Q: The target is a bacterial glutaredoxin: MQVLSYGTSWCAQTQLLRRLLDRLGVPYRYVDLETHPEVHPTLRFLTGGRLSHPVVYVGGEVLVEPTPAELERALWRRGYLWW

The starting binder is a nanobody: QVQLQESGGGLVQAGGSLTLSCAVSGLTSSINTMGWFRQAPGKEREFVAAIIWSDGSTYYTDSVKGRFTISRDNAKNTVFLQMNSLKPEDTAVYYCAALVLPPAYTDTGEEPYLYWGQGTQVTVSS

The predicted pose of the binder on its target:
């Protein structure tokens, strides 16, 4: 399963979600939308055409502009977290 | 892999209509979204319309709303773009695209992937 974080360096919500993933010990790959314009069409499809961010892909599930609580719940639901 | 084949492009007068088709084959079970992009000479490829595979929801870029309609057939292997009230600024190469999201339990290295067709030319004369 793979976690992808799409966003920008200037977006506070992008960085907040990255810090959450780091704190939870969840491996992920960050894709910066300003340095990777080739992914813009993919993101437009994932966000209903508007190129919204942050977006987090959690092994088969797409979260558009999730809150930290929504991301954490998805990580539990998808089996990325264990006690 | 997914293969996409566009058809239906051509030359049409302003105010006219065209219907584009995109036939989809290959490993289609993981398709999430299909749609259309277009690229006019000297411009970046731009989003036109999309249809969500699971529930049929549609969305459009503002410049085509009310004039273009995206749909899919009953067999779910063909997507259409009905283009009405065509304007010269609609002139472009139109590309069909399919977004694939791999299932969560497959190879952990797999990620969203966007497949493209070869493109079909639409030319709208005034």
């Amino acid at each position: 399963m793979q976690v992808l974080s799409y966003g920008t360096s200037w977006c506070a919500q992008t960085q907040l979600l990255r810090r959450l993933l780091d704190r939870l010990g969840v491996p992920y790959r960050y894709v910066d939308l300003e340095t990777h314009p080739e992914v813009h069409p993919t993101l437009r499809f994932l966000t209903g055409g508007r190129l919204s961010h942050p977006v987090v892909y959690v092994g088969g599930e797409v979260l558009v502009e999730p809150t930290p609580a929504e991301l954490e719940r998805a990580l539990w639901r998808r089996g990325y977290l264990w006690w | 892999q997914v293969q996409l084949q566009e058809s239906g492009g051509g030359l049409v007068q302003a105010g006219g209509s065209l219907t584009l088709s995109c036939a989809v084959s290959g490993l289609t079970s993981s398709i999430n979204t299909m749609g259309w992009f277009r690229q006019a000479p000297g411009k970046e490829r731009e989003f036109v319309a999309a249809i969500i595979w699971s529930d049929g929801s549609t969305y459009y870029t503002d410049s085509v709303k009310g004039r273009f309609t995206i749909s899919r057939d009953n067999a779910k292997n063909t997507v259409f773009l009905q283009m009405n009230s065509l304007k010269p600024e609609d002139t472009a190469v139109y590309y069909c695209a399919a977004l694939v999201l791999p299932p969560a339990y497959t190879d952990t290295g797999e990620e969203p992937y966007l497949y493209w067709g070869q493109g079909t030319q639409v030319t709208v004369s005034s």

A: Every structure and every gain, loss or tie discussed here is computed, not measured.

Q: Binder Y59 rests on target G48, and binder L99 on target F45 and L46. Going by the predictions, would I regret ordering Y59H/L99P?

A: Probably; predicted binding gets far worse, and no reliable pose emerges. Proline may distort CDR3 while removing leucine's hydrophobic contact, though the two mutations aren't separated.

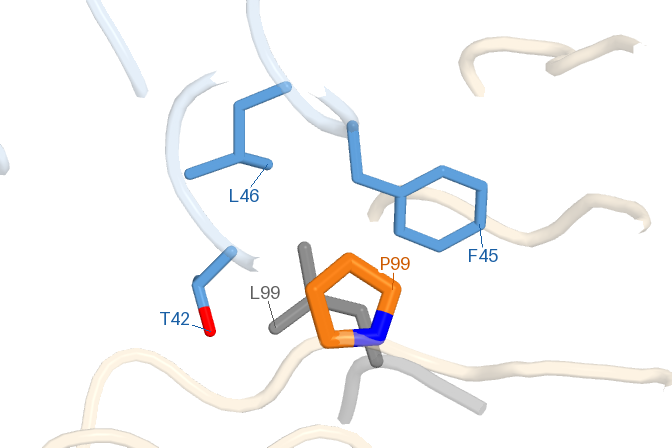
Binder L99P beside target T42, F45 and L46, with the old side chain gray, the new one orange and target residues blue. The close-ups each come from a single predicted structure, whose polar contacts are dashed; a bond that most other predictions lack is treated as absent in the text.

Q: Binder A97 touches target F45, and binder P102 makes a backbone hydrogen bond to target Y57. Does A97M/P102W gain or lose predicted affinity?

A: It is predicted to lose a great deal. The binder can't be placed with confidence, so crowding by either larger side chain is only a guess.

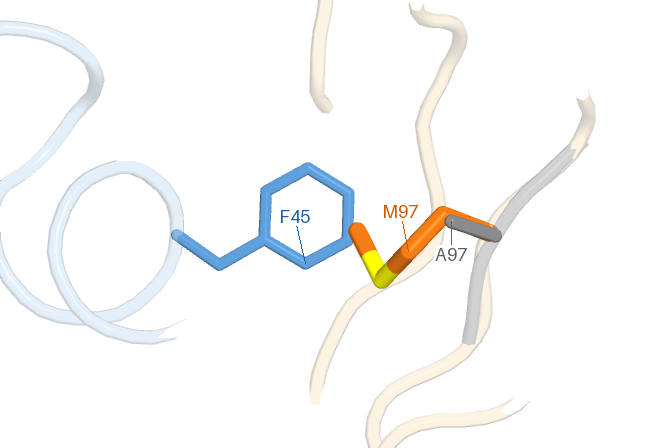
Binder A97M near target F45, overlaid on the earlier design's pose.

Q: Binder T33 and L101 lie against target F45 and Y57, respectively. If T33K/L101Q were built, would it be expected to beat the starting design?

A: Probably not; its modelled binding falls short. The pose is uncertain, but a charged lysine or polar glutamine may be a poor partner for those aromatic rings.

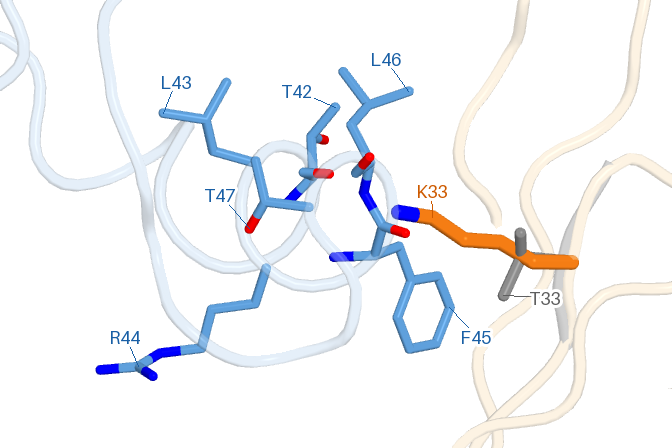
Binder T33K near target T42 through T47, overlaid on the earlier design's pose.

Q: Binder T33 meets target F45, while binder E111 touches target L4 and forms a salt bridge with target R29. Would T33S/E111P hurt the modelled grip?

A: Yes, predicted binding weakens sharply, with no dependable pose. Proline can't supply the charge for that salt bridge, and serine lacks threonine's methyl group; either loss could matter.

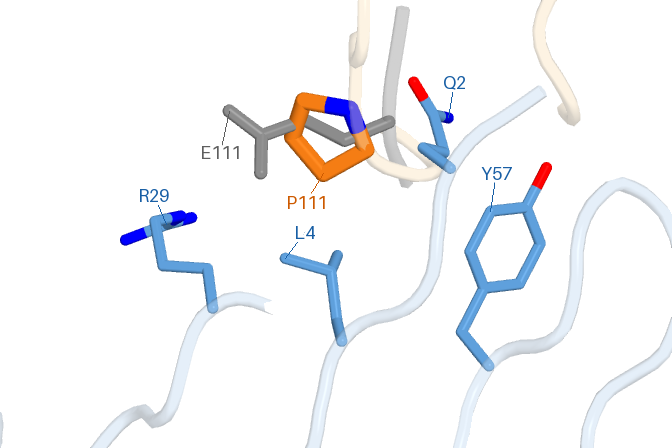
Binder E111P with target Q2, L4, R29 and Y57.

Q: Binder A104 only grazes target M1, G59 and R78, and binder T108 grazes target M1. Is A104G/T108P an order I'd regret?

A: Probably; computed binding is much worse, and the placement is unclear. Such faint contacts don't explain the drop. Flexible glycine or rigid proline may change the shape of CDR3.

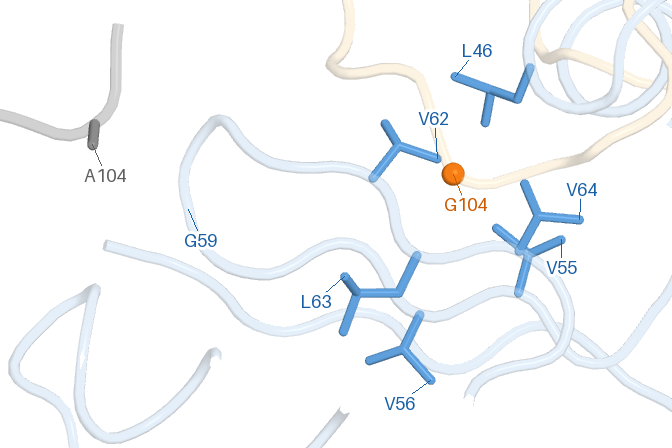
Binder A104G near target L46, G59 and V62, overlaid on the earlier design's pose.

Q: Binder P102 has its backbone hydrogen bond to target Y57, and binder E110 just brushes target Q2. Does predicted affinity rise or fall with P102N/E110N?

A: It rises in the prediction, and this variant becomes the working design. Binder N102 has no steady contact, and N110 only skims target M1, Q2 and Y57. However, binder L101 now makes a backbone hydrogen bond to target Y57 and packs against target V62, while binder E111 leaves target L4. The benefit may come from the loop settling differently, and neither mutation can take sole credit.

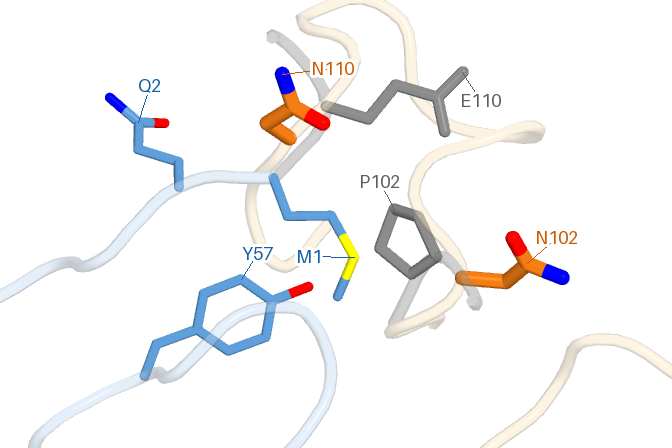
Binder P102N/E110N with target M1, Q2 and Y57.

Q: Binder M34 scarcely reaches target F45, and binder L114 sits on target P41 and F45. Would M34A/L114F, once built, be expected to outdo the working design?

A: Probably not; predicted binding falls far short, without a trustworthy pose. Position 34 usually points into a nanobody's core, so alanine may loosen the fold, or phenylalanine may be too bulky at 114.

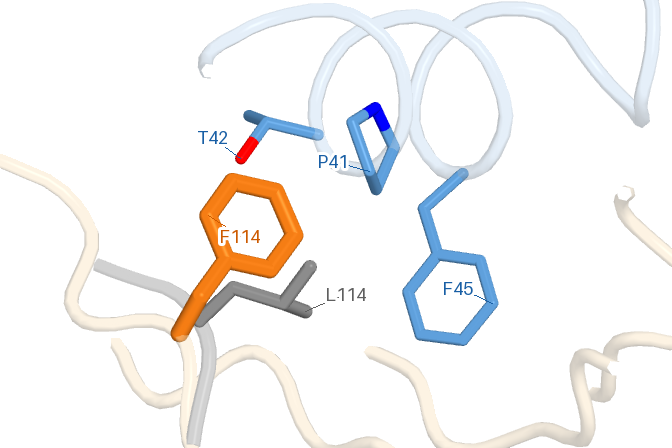
Binder L114F near target P41, T42 and F45, overlaid on the earlier design's pose.

Q: Binder Y59 contacts target G48, and binder L99 contacts target F45 and L46. Would Y59H/L99F loosen the predicted hold?

A: Yes, modelled binding weakens greatly, and no clear pose remains. A rigid ring may not fit where leucine does, although both L99 variants so far also carry Y59H.

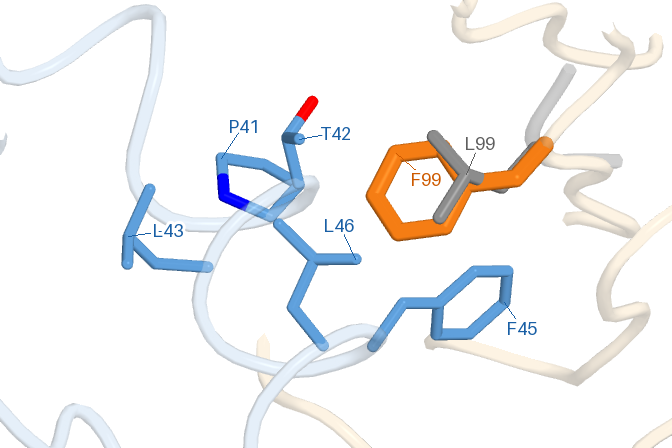
Binder L99F near target T42, F45 and L46, overlaid on the earlier design's pose.

Q: Binder E111 pairs with target R29, and binder P112 leans on target Y57. Would I be sorry to order E111Q/P112D?

A: Probably; binding is predicted to be far worse, and the geometry is unresolved. Glutamine removes the charge facing target R29, while aspartate puts one where proline offered a nonpolar ring. Either could be costly.

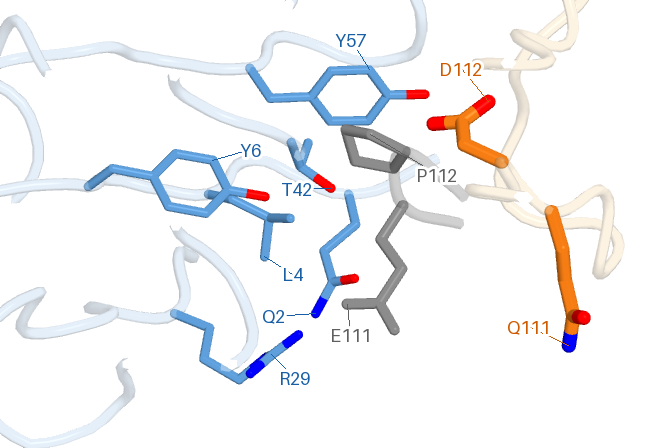
Binder E111Q/P112D near target L4, R29 and Y57, overlaid on the earlier design's pose.

Q: Binder G35 lightly touches target F45, and binder E111 has that salt bridge to target R29. Does G35L/E111D gain or lose computed affinity?

A: It loses heavily in the prediction, with no convincing pose. Aspartate keeps the charge but may be too short, and leucine may fill space that target F45 needs.

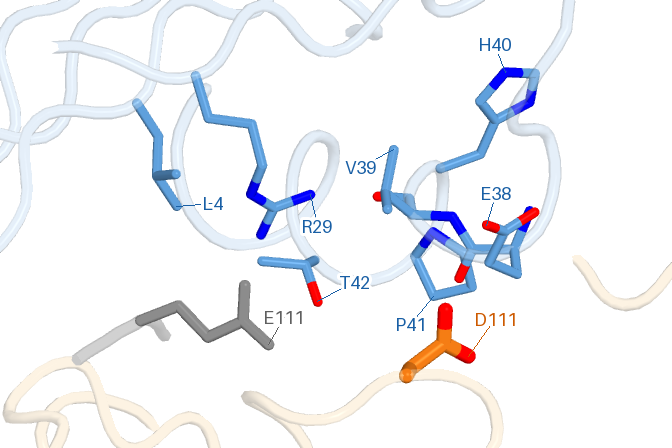
Binder E111D near target L4, R29 and E38 through T42, overlaid on the earlier design's pose.

Q: Binder L99 covers target F45 and L46, and binder L114 covers target P41 and F45. If made, would L99F/L114V be predicted to beat the working design?

A: Probably not; its computed binding is far weaker and its placement doubtful. L99F has now fared badly with two different partners, which suggests that the ring is a poor fit.

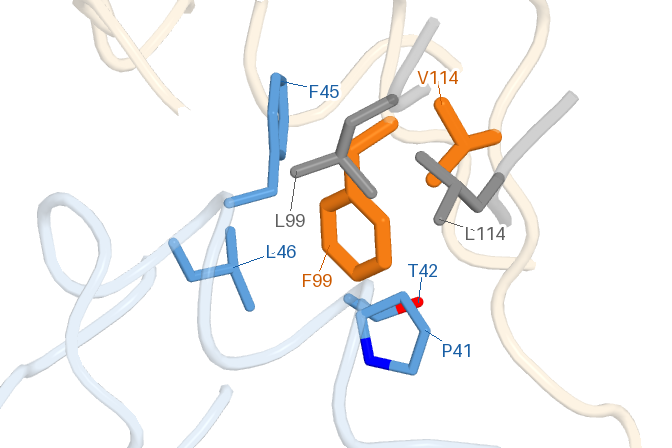
Binder L99F/L114V with target P41, T42, F45 and L46.

Q: Binder A50 touches target F45, while binder I52 has no consistent contact. Would A50M/I52R hurt the modelled grip?

A: No, predicted binding improves, and both mutations join the working design. Binder M50 reaches target G48 as well as F45, binder R52 hydrogen-bonds to the backbone of target F45, and binder L101 picks up target L46. The longer side chains plausibly bridge a gap, with methionine adding packing and arginine donating to an exposed carbonyl.

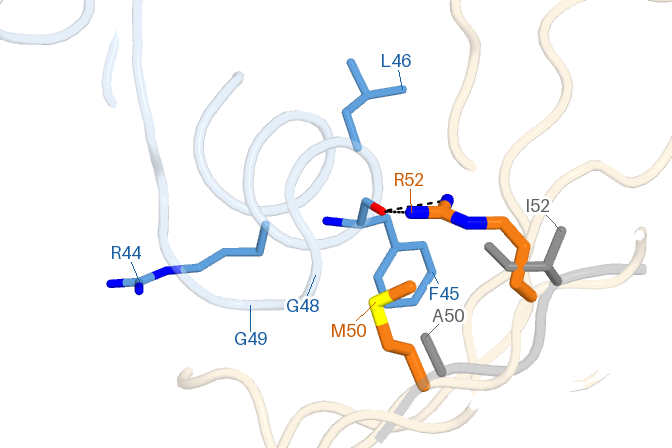
Binder A50M/I52R with target R44, F45, L46, G48 and G49.

Q: Binder T33 and L99 both meet target F45, and L99 also meets target L46. Would ordering T33V/L99Y be a cause for regret?

A: Probably; predicted binding drops steeply, and no pose is secure. This again suggests that an aromatic ring is too bulky at binder position 99, though losing threonine's hydroxyl may contribute.

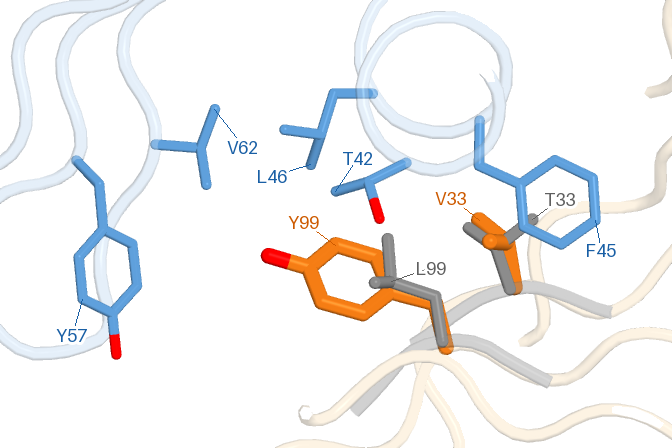
Binder T33V/L99Y near target F45, L46 and Y57, overlaid on the earlier design's pose.

Q: Binder Y59 lies on target G48, and binder L114 on target P41 and F45. Does Y59N/L114V raise or lower predicted affinity?

A: Neither; computed affinity is about the same, so the working design stays. Binder N59 still meets target G48, and binder V114 touches target P41, T42 and F45. Binder L101 loses target L46, and binder P103 loses target G59. Both mutated sites seem to accept smaller residues, which further implicates L99F in the L99F/L114V result.

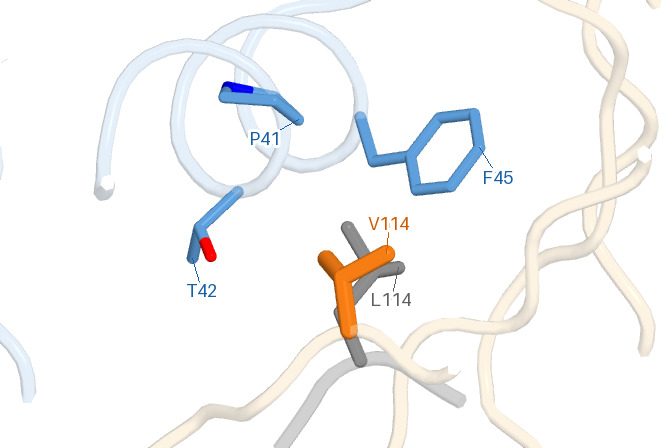
Binder L114V with target P41, T42 and F45.

Q: Binder R52 bonds to the backbone of target F45, and binder N110 now rests against target Q2. Assuming R52I/N110S were built, would it be expected to come out ahead?

A: Probably not; predicted binding is roughly even, and it isn't carried forward. Binder I52 makes no lasting contact, but S110 gains a backbone hydrogen bond to target Y57. Binder L101 and P103 again lose target L46 and G59. One hydrogen bond may offset the other, or neither may matter much.

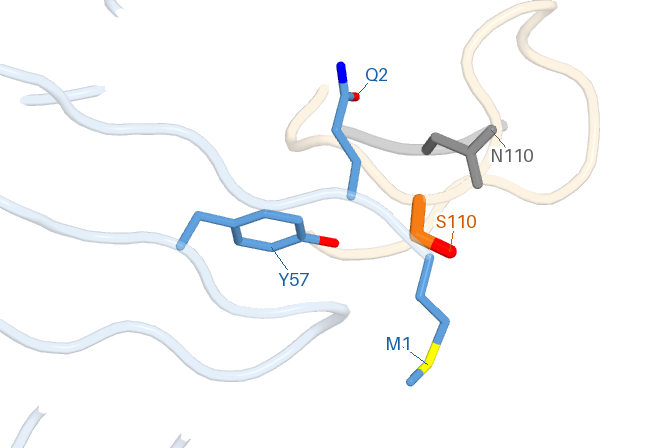
Binder N110S with target M1, Q2 and Y57.

Q: Binder L101 touches target L46 and V62 and has a backbone hydrogen bond to target Y57. Binder P103 lies over target G59 and G60. Would L101I/P103L weaken the predicted hold?

A: Yes, modelled binding weakens. Binder I101 packs against target Y57 and G60 instead, without the hydrogen bond, and L103 keeps only target G60. Branching nearer the backbone, or losing proline's rigidity, may shift the loop.

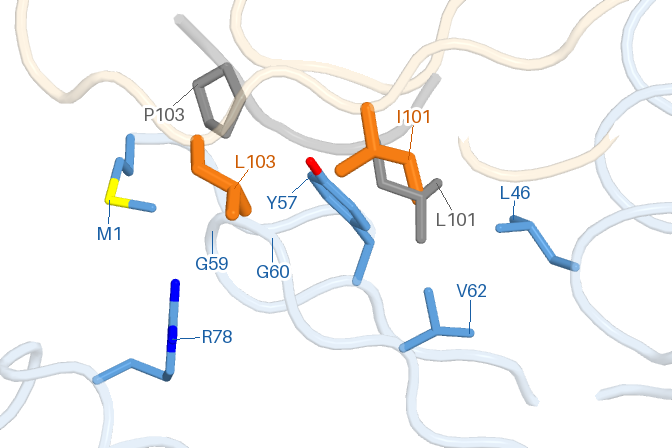
Binder L101I/P103L with target L46, Y57, G59, G60 and V62.

Q: Binder M50 spans target F45 and G48, and binder P103 spans target G59 and G60. Would I regret choosing M50A/P103L?

A: Probably; predicted binding gets worse. Binder A50 reaches only target F45, binder L103 has no stable contact, and binder L101 loses target L46. Reduced packing at either mutated site could account for it.

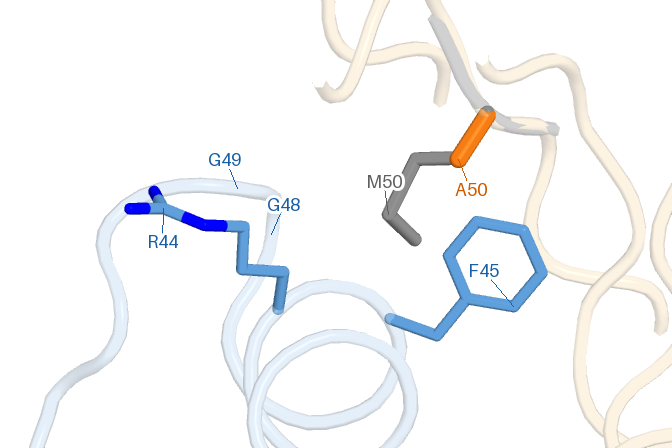
Binder M50A with target R44, F45, G48 and G49.

Q: Binder Y59 sits against target G48, and binder A98 hardly touches target F45. Does Y59H/A98L gain or lose modelled affinity?

A: It gains predicted affinity and becomes the working design. Binder H59 keeps the packing on target G48 and adds a hydrogen bond to its backbone, while L98 stays marginal. Binder N102 gains a hydrogen bond to target Y57, though binder L101 and P103 lose target L46 and G59. Histidine may suit glycine's accessible backbone, but A98L could also help indirectly. The earlier Y59H losses now look more attributable to replacing L99.

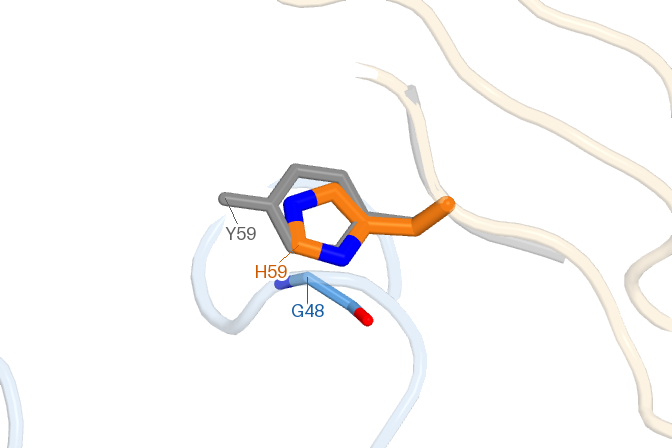
Binder Y59H with target G48.

Q: Binder M50 contacts target F45 and G48, and binder N102 hydrogen-bonds to target Y57. Would M50A/N102S harm the computed grip?

A: Yes, predicted binding is far weaker. Binder A50 keeps target F45 but not G48, binder S102 only grazes target Y57 and G60, and binder F37 loses target R44. Both replacements seem too short to maintain the contacts, though their shares of the loss are unknown.

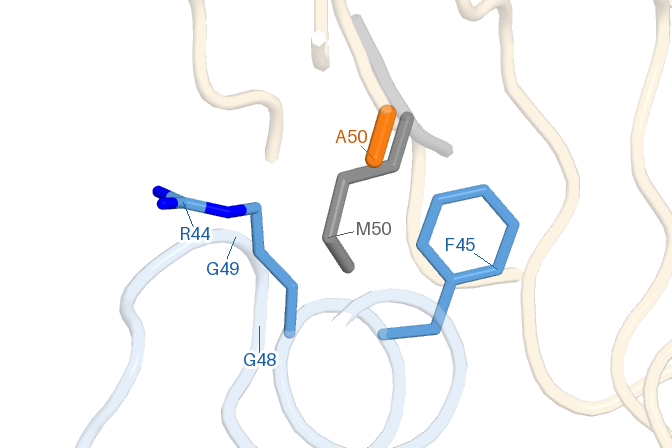
Binder M50A with target R44, F45, G48 and G49.

Q: Which design comes out best overall?

A: The one carrying A50M/I52R/Y59H/A98L/P102N/E110N. It is predicted to bind far better than the start, with a confidently modelled interface.

Its sequence is: QVQLQESGGGLVQAGGSLTLSCAVSGLTSSINTMGWFRQAPGKEREFVAMIRWSDGSTHYTDSVKGRFTISRDNAKNTVFLQMNSLKPEDTAVYYCALLVLNPAYTDTGNEPYLYWGQGTQVTVSS

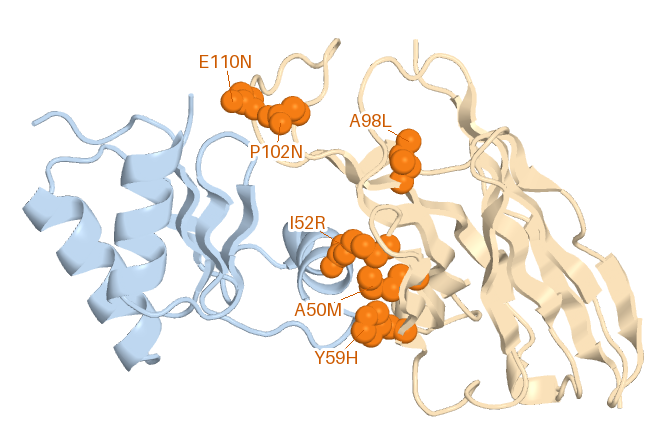
The whole final complex, with the target pale blue, the binder pale orange and side chains that differ from the start as orange spheres.

Q: What does this target want from a binder?

A: The predictions favor a largely hydrophobic cradle around target F45 and its helix neighbours P41, R44 and L46. Binder T33, F37, F47, M50, A97, L99, L114 and W116 supply it. Leucine is favored at 99 and methionine over alanine at 50, while 114 appears to accept leucine or valine.

Around that cradle, the predictions favor hydrogen bonds to the target's backbone: binder H59 to target G48, and binder R52 to target F45 and L46, although the arginine seems replaceable when N110S comes along.

CDR3 holds a second patch around target Y57. Binder L101 bonds to it through the backbone and packs against target V62, binder N102 and N110 add polar contacts, and binder P112 lies against it. Nearby, the predictions favor glutamate at binder 111, opposite target R29, and proline at binder 103.

They disfavor binder variants with proline or aromatics at 99, added bulk at 35, 97 or 114, a shortened or uncharged residue at 111, or new prolines in CDR3. Because every variant pairs two mutations, these preferences for single positions remain inferences.